The binder covers a patch of bacterial aldoketomutase where a helix lies beside several strands. Acidic and basic side chains share this surface with a few hydrophobic ones.

Target sequence: MRIAHTMLRVKSMDESLDFYTNKLGLELRSHKELPGAEADLAFIRDPKSGHEIELTYNHDGRDYDLGDAFGHIAFYVESVDETFEEWRAKGVSFSLEPKTMKNGTRIAFAVDPTGYKIELIEAPEQA

The binder is a nanobody of 124 residues, starting from this sequence: QVQLQESGGGLVQAGGSLRLSCAASGRTFSRYVIGWFRQAPGKEREFVAAVFWFVGITYYADSVKGRFTISRDNAKNTVFLQMNSLKPEDTAVYYCAGNVDFDVDTGSVYPKYWGKGTQVTVSS

Structure prediction before any mutation:
Amino acid sequence: MRIAHTMLRVKSMDESLDFYTNKLGLELRSHKELPGAEADLAFIRDPKSGHEIELTYNHDGRDYDLGDAFGHIAFYVESVDETFEEWRAKGVSFSLEPKTMKNGTRIAFAVDPTGYKIELIEAPEQA
Amino acid sequence: QVQLQESGGGLVQAGGSLRLSCAASGRTFSRYVIGWFRQAPGKEREFVAAVFWFVGITYYADSVKGRFTISRDNAKNTVFLQMNSLKPEDTAVYYCAGNVDFDVDTGSVYPKYWGKGTQVTVSS
Repeated sequence: MRIAHTMLRVKSMDESLDFYTNKLGLELRSHKELPGAEADLAFIRDPKSGHEIELTYNHDGRDYDLGDAFGHIAFYVESVDETFEEWRAKGVSFSLEPKTMKNGTRIAFAVDPTGYKIELIEAPEQA
Repeated sequence: QVQLQESGGGLVQAGGSLRLSCAASGRTFSRYVIGWFRQAPGKEREFVAAVFWFVGITYYADSVKGRFTISRDNAKNTVFLQMNSLKPEDTAVYYCAGNVDFDVDTGSVYPKYWGKGTQVTVSS
């Protein structure tokens, strides 16, 4: 078996699609409106791994309480500092600017349009 | 409840260029894919190009990549197809079409809304 996707409920499909595709650079694979027009689904694909994030937008205008049980989705990046500057220039909000942890790992945390935390973890390719 | 109206068709010589327009009307276009299909005499309707309205992501049939460009103008609710380096085999009725549903991997698009079509004729 393998993981097919992680689903996130979103406050705005337009803002979330812009965030995950135009700003983060993930691939929009599919979009569909469920029967009865109750919700839209979009599947965002990481082109390197093939893993997907499902974005679900309910049309009823509801708000979401994210709670404290779910933490974040994480991405490896070659340079956290360069990614931070690039994403900040595109208007991405950060809850933690680049920081080096005790174990030497460089990280940062972005925040998506719904409030989900996105962790960046530095993992440069070997020379 | 989406209405689509094509314009810009006509006769053009091989190697020439033509720009098609599709005016879209109705509510809530931000989540629509809008694009172009074409049908030559005696053939089935085939996909040409599409744009995902809100982020501007585009898709093209292999037969038109590098020659055709799809774009949109949000202020005018209009989608454009710029057709360059036209060939006689591009001769067809071009239809504007739209839906909220798509999957880039299946190669099948099921438009829900269709325009009336505009004739493009490419002569030698």

Residues are numbered sequentially along each chain, not by an antibody scheme. All structures and outcomes here are computed rather than measured. Each mutant is made from, and compared with, the best design so far, called the current lead.

## Mutant 1: Y32R

What does Y32R do in the binder's CDR1?

Result: The modelled interface improves, and Y32R is kept. Tyr32 has no stable contact with the target, whereas Arg32 forms a salt bridge with target Asp40. A long, positively charged side chain appears to suit this acidic spot.

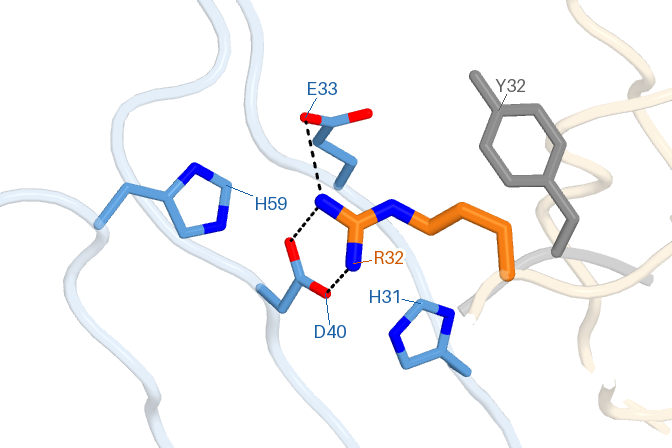
Y32R, with the old side chain in gray, the new one in orange, and target His31, Glu33, Asp40 and His59 in blue. Throughout, dashed lines are the polar contacts of just the one model drawn; some don't hold up in repeat predictions, and the text doesn't count them.

## Mutant 2: D101N

How does D101N, which turns an acid into an amide in CDR3, affect the design?

Result: Predicted affinity is higher, so Asn101 joins the current lead. Like the aspartate, it rests against target Lys32 and hydrogen-bonds to the backbone of target Glu33. Next door, binder Phe102 gains a backbone hydrogen bond to target Ser30. Removing a negative charge near Glu33 may ease repulsion.

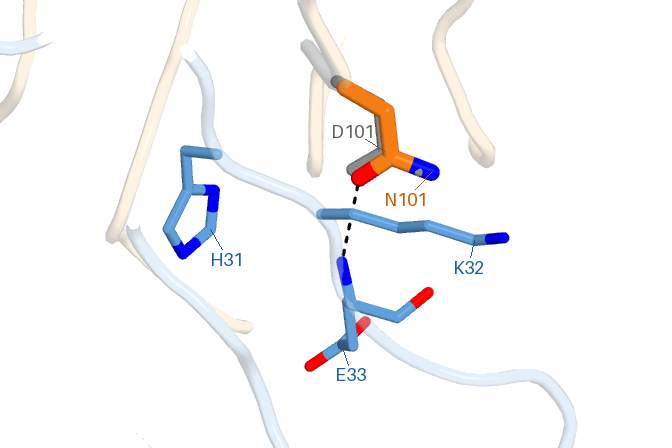
D101N beside target His31, Lys32 and Glu33.

## Mutant 3: R32W+Y110P

What follows from R32W+Y110P, which alters both CDR1 and CDR3?

Result: The pair is predicted to be harmful and is dropped. In the current lead, Arg32 bridges to target Asp14 and Asp40 and touches target Met13 and His31. Trp32 keeps none of this, and binder Asn99 loses its hydrogen bond to target Glu33, although binder Arg31 picks up Met13. Position 110 makes no lasting contact either way. The lost salt bridges are the likely cause, but proline could also disturb the loop.

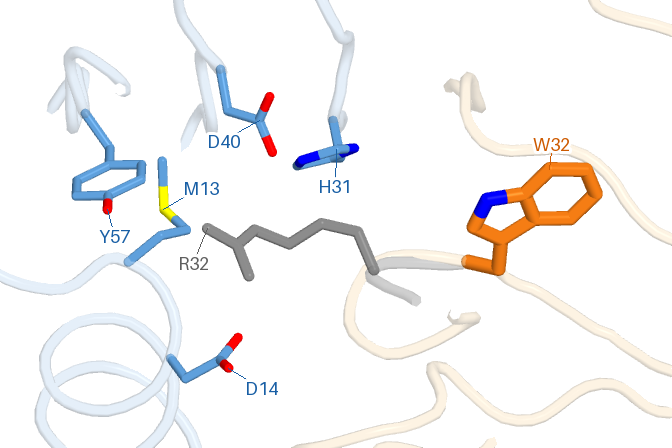
R32W among target Met13, Asp14, His31, Asp40 and Tyr57.

## Mutant 4: D103F

What happens when D103F puts an aromatic ring in place of a CDR3 acid?

Result: The mutant scores far below the current lead, and Asp103 stays. The aspartate forms a salt bridge with target Arg29 and lies against target Ser30. With phenylalanine, the complex cannot be modelled reliably, so its contacts are unknown. Losing the charge pairing is a plausible explanation.

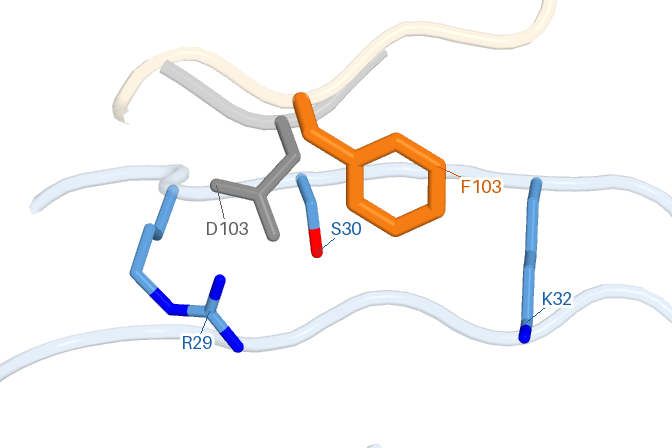
D103F with target Arg29, Ser30 and Lys32.

## Mutant 5: F29S

How does the design respond to F29S, a switch to a small polar residue in CDR1?

Result: F29S is predicted to be helpful and is carried forward. Binder Phe29 does not consistently reach the target, but Ser29 touches target His59. Since the smaller residue makes the contact, the loop or the whole binder probably settles differently.

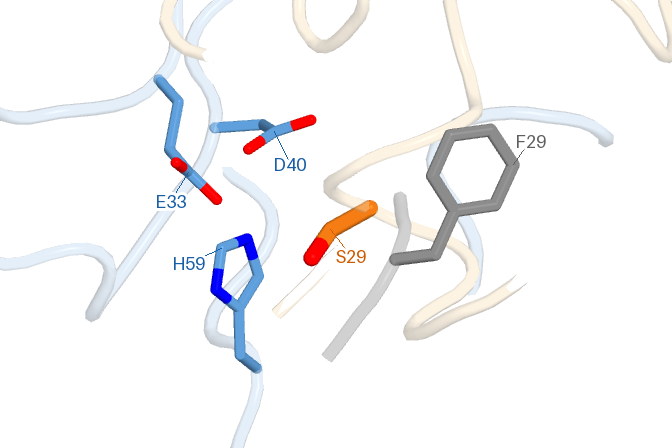
F29S, with the old binder laid onto the new pose, near target Glu33, Asp40 and His59.

## Mutant 6: R32Y

With Ser29 in the binder, what comes of restoring tyrosine through R32Y?

Result: The modelled interface deteriorates, so arginine remains. Tyr32 now touches and hydrogen-bonds to target Glu33, and binder Val33 meets target His31. These gains apparently cannot replace the arginine's salt bridges to target Asp14 and Asp40 and its contact with Met13.

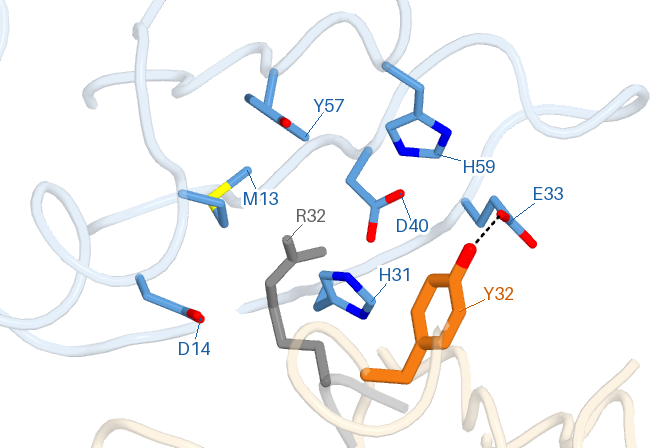
R32Y amid target residues including Met13, Asp14, Glu33 and Asp40.

## Mutant 7: F54Y+V55L

What is the effect of enlarging neighbouring CDR2 residues with F54Y+V55L?

Result: Predicted affinity is much lower, and neither substitution is kept. Tyr54 lies against target Asp14 as Phe54 does. Leu55 still touches target Leu17 and Asp18 but lacks the backbone hydrogen bond that Val55 makes to target Asn22. Binder Ile57 also loses target Thr21. Extra bulk may shift CDR2 on the helix, though this mutant cannot separate the substitutions.

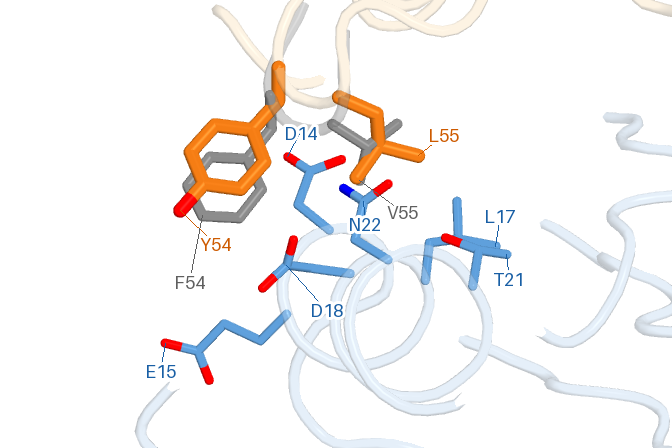
F54Y+V55L against target residues including Asp14, Leu17, Asp18, Thr21 and Asn22.

## Mutant 8: R32K+F102L

R32K+F102L keeps a positive charge at one site and a hydrophobic residue at the other. How does it fare?

Result: It scores below the current lead and is set aside. Lys32 pairs with target Asp40 but misses Asp14 and Met13. Leu102 retains the backbone hydrogen bonds to target Ser30 and His31, yet loses the ring's packing against them and target Leu28. Binder Ser29 and Asn99 also lose touch with target His59 and Glu33, respectively. Either substitution could be responsible.

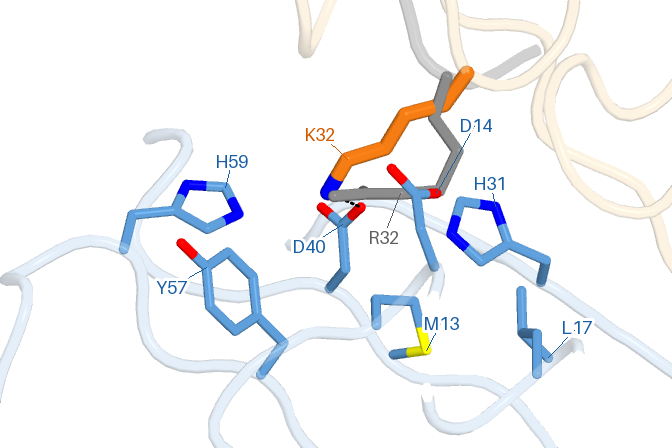
R32K with target residues including Met13, Asp14, His31 and Asp40.

## Mutant 9: V55L+Y59H

What does the CDR2 combination V55L+Y59H do?

Result: The modelled interface deteriorates sharply, and the current lead stands. Binder Tyr59 only grazes target Leu28, and histidine there makes no stable contact. Although binder Val33 gains target His31, Leu55 again lacks the hydrogen bond to target Asn22, and binder Ile57 again loses target Thr21. The repeated pattern points to V55L, though it is never tested alone.

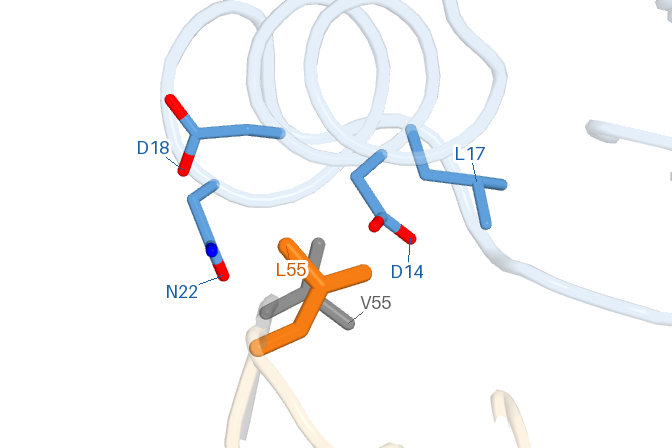
V55L beside target Asp14, Leu17, Asp18 and Asn22.

## Mutant 10: Y59L+V104T

Where does Y59L+V104T, spanning CDR2 and CDR3, leave the design?

Result: This mutant scores above the current lead and replaces it. Thr104 preserves the valine's backbone pairing with target Arg29 and trades packing for a further hydrogen bond to that residue's backbone. Binder Phe102 gains contact with Arg29 while losing its hydrogen bond to target Ser30. Binder Leu59 has no persistent contact. The threonine hydroxyl is a plausible source of the gain, but its effect is not isolated.

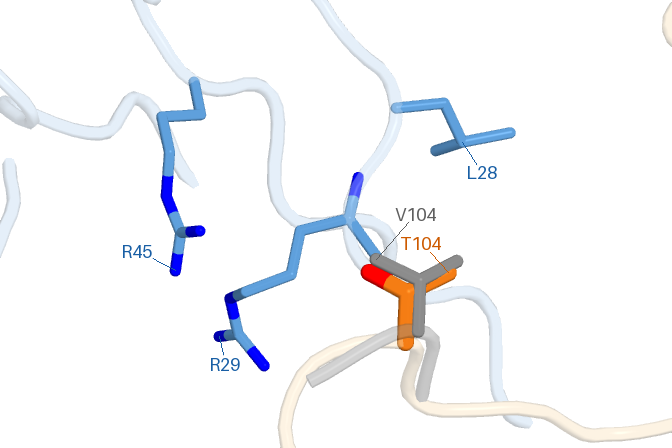
V104T near target Leu28, Arg29 and Arg45.

## Mutant 11: N101E

What happens when N101E brings a longer, acidic side chain into CDR3?

Result: Predicted affinity is lower, and Asn101 is retained. Both residues touch target Lys32 and hydrogen-bond to the backbone of target Glu33, so the contacts do not explain the difference. Aspartate also trails asparagine here, suggesting that negative charge is unwelcome.

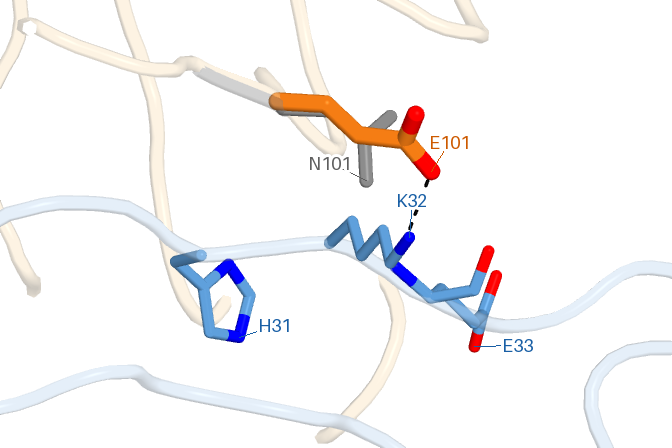
N101E alongside target His31, Lys32 and Glu33.

## Mutant 12: V33H

How does V33H, which adds a polar ring to CDR1, turn out?

Result: It is predicted to be very harmful and is discarded. Val33 just brushes target His31, while His33 presses against it and forms a hydrogen bond. Binder Phe102 regains its bond to target Ser30, but binder Arg32 loses target Met13. These changes hardly explain so large a drop; the ring may crowd its neighbours.

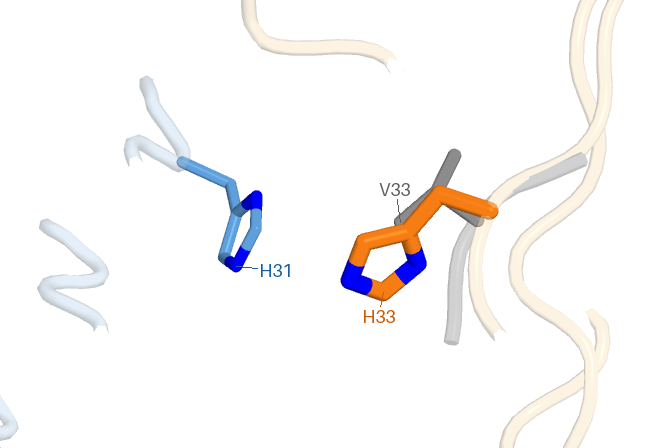
V33H next to target His31.

## Mutant 13: F52L+P111A

What is the outcome of trimming CDR2 and CDR3 side chains with F52L+P111A?

Result: The modelled interface improves, and both substitutions are kept. Phe52 touches target Leu17, Leu28 and His31, whereas Leu52 reaches only Leu28, and binder Val33 now settles against His31. Neither proline nor alanine at 111 holds a target contact. Leucine may make room, or alanine may relax CDR3; the contacts leave the cause open.

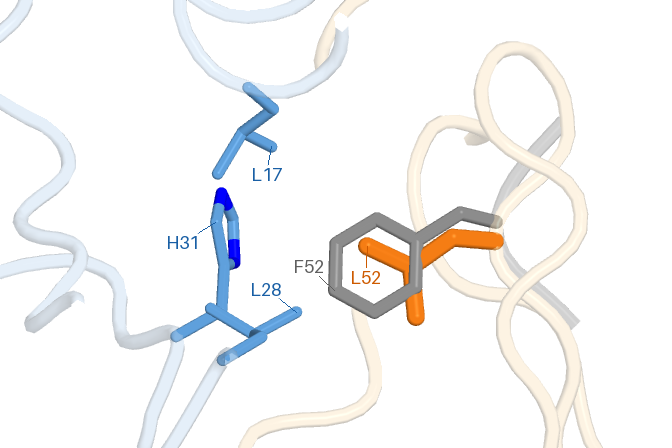
F52L with target Leu17, Leu28 and His31.

## Mutant 14: N101L

What does N101L do by making this CDR3 position hydrophobic?

Result: The mutant scores below the current lead, which keeps Asn101. Leu101 lies against target His31, Lys32 and Glu33, and binder Val100 and Phe102 gain backbone hydrogen bonds to the target. However, the asparagine's hydrogen bond to the Glu33 backbone disappears, and it seems to matter more than the added contacts.

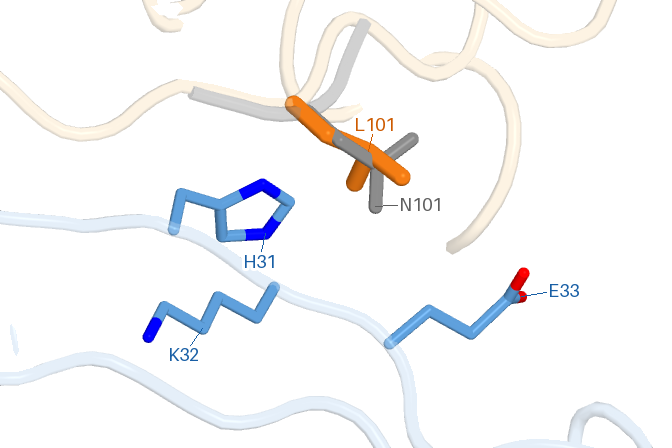
N101L beside target His31, Lys32 and Glu33.

## Mutant 15: D105E

How does lengthening a CDR3 acid through D105E affect the interface?

Result: The substitution is predicted to be harmless, scoring about level with the current lead, and is not adopted. Both acids touch target Arg29 and form salt bridges with it and target Arg45. Glutamate avoids the aspartate's close approach to the like-charged target Glu52, with no evident benefit.

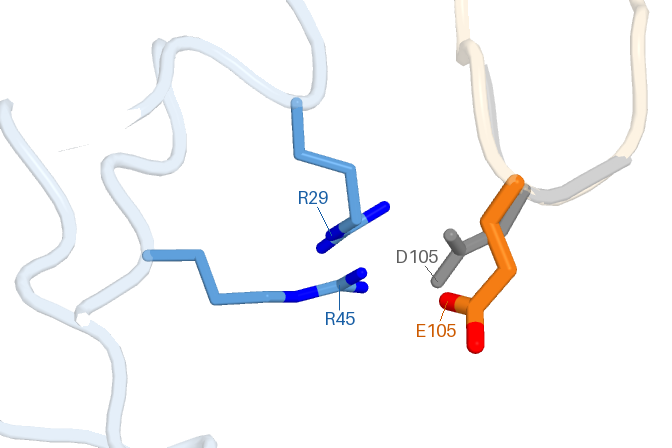
D105E facing target Arg29 and Arg45.

## The final design

The best design overall is mutant 13, which carries F29S+Y32R+F52L+Y59L+D101N+V104T+P111A. It scores far above the starting nanobody, and its interface is predicted with confidence.

Final sequence: QVQLQESGGGLVQAGGSLRLSCAASGRTSSRRVIGWFRQAPGKEREFVAAVLWFVGITLYADSVKGRFTISRDNAKNTVFLQMNSLKPEDTAVYYCAGNVNFDTDTGSVYAKYWGKGTQVTVSS

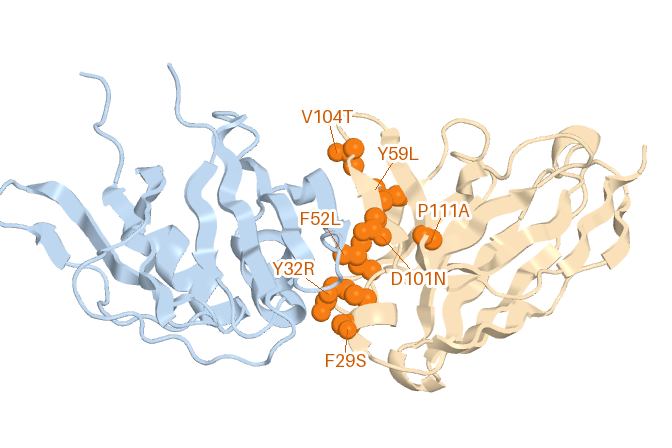
The whole final complex, with the target in pale blue, the binder in pale orange, and side chains that differ from the start as orange spheres.

## What this target wants

The predictions favor matching the target's local charges. Arginine at binder position 32 reaches both target Asp14 and Asp40, which tyrosine, tryptophan and lysine do not. Binder Asp103 pairs with target Arg29 and Lys32, and either acid at 105 pairs with target Arg29 and Arg45. Binder Asn99 and Lys112 engage target Glu33, though neither is varied.

Along the target strand, the models favor backbone pairing from binder positions 102 and 104, with phenylalanine at 102 for packing and a neutral hydrogen-bonding asparagine at 101. Threonine at 104 is favored in combination with Leu59. In CDR2, hydrophobic Leu52, Phe54, Val55 and Ile57 cover the target's helix and Leu28, while in CDR1 serine is preferred to phenylalanine at 29.

The predictions argue against an acid or leucine at binder position 101, phenylalanine at 103, histidine at 33 and probably leucine at 55. As V33H and N101L show, touching more of the target does not by itself raise predicted affinity.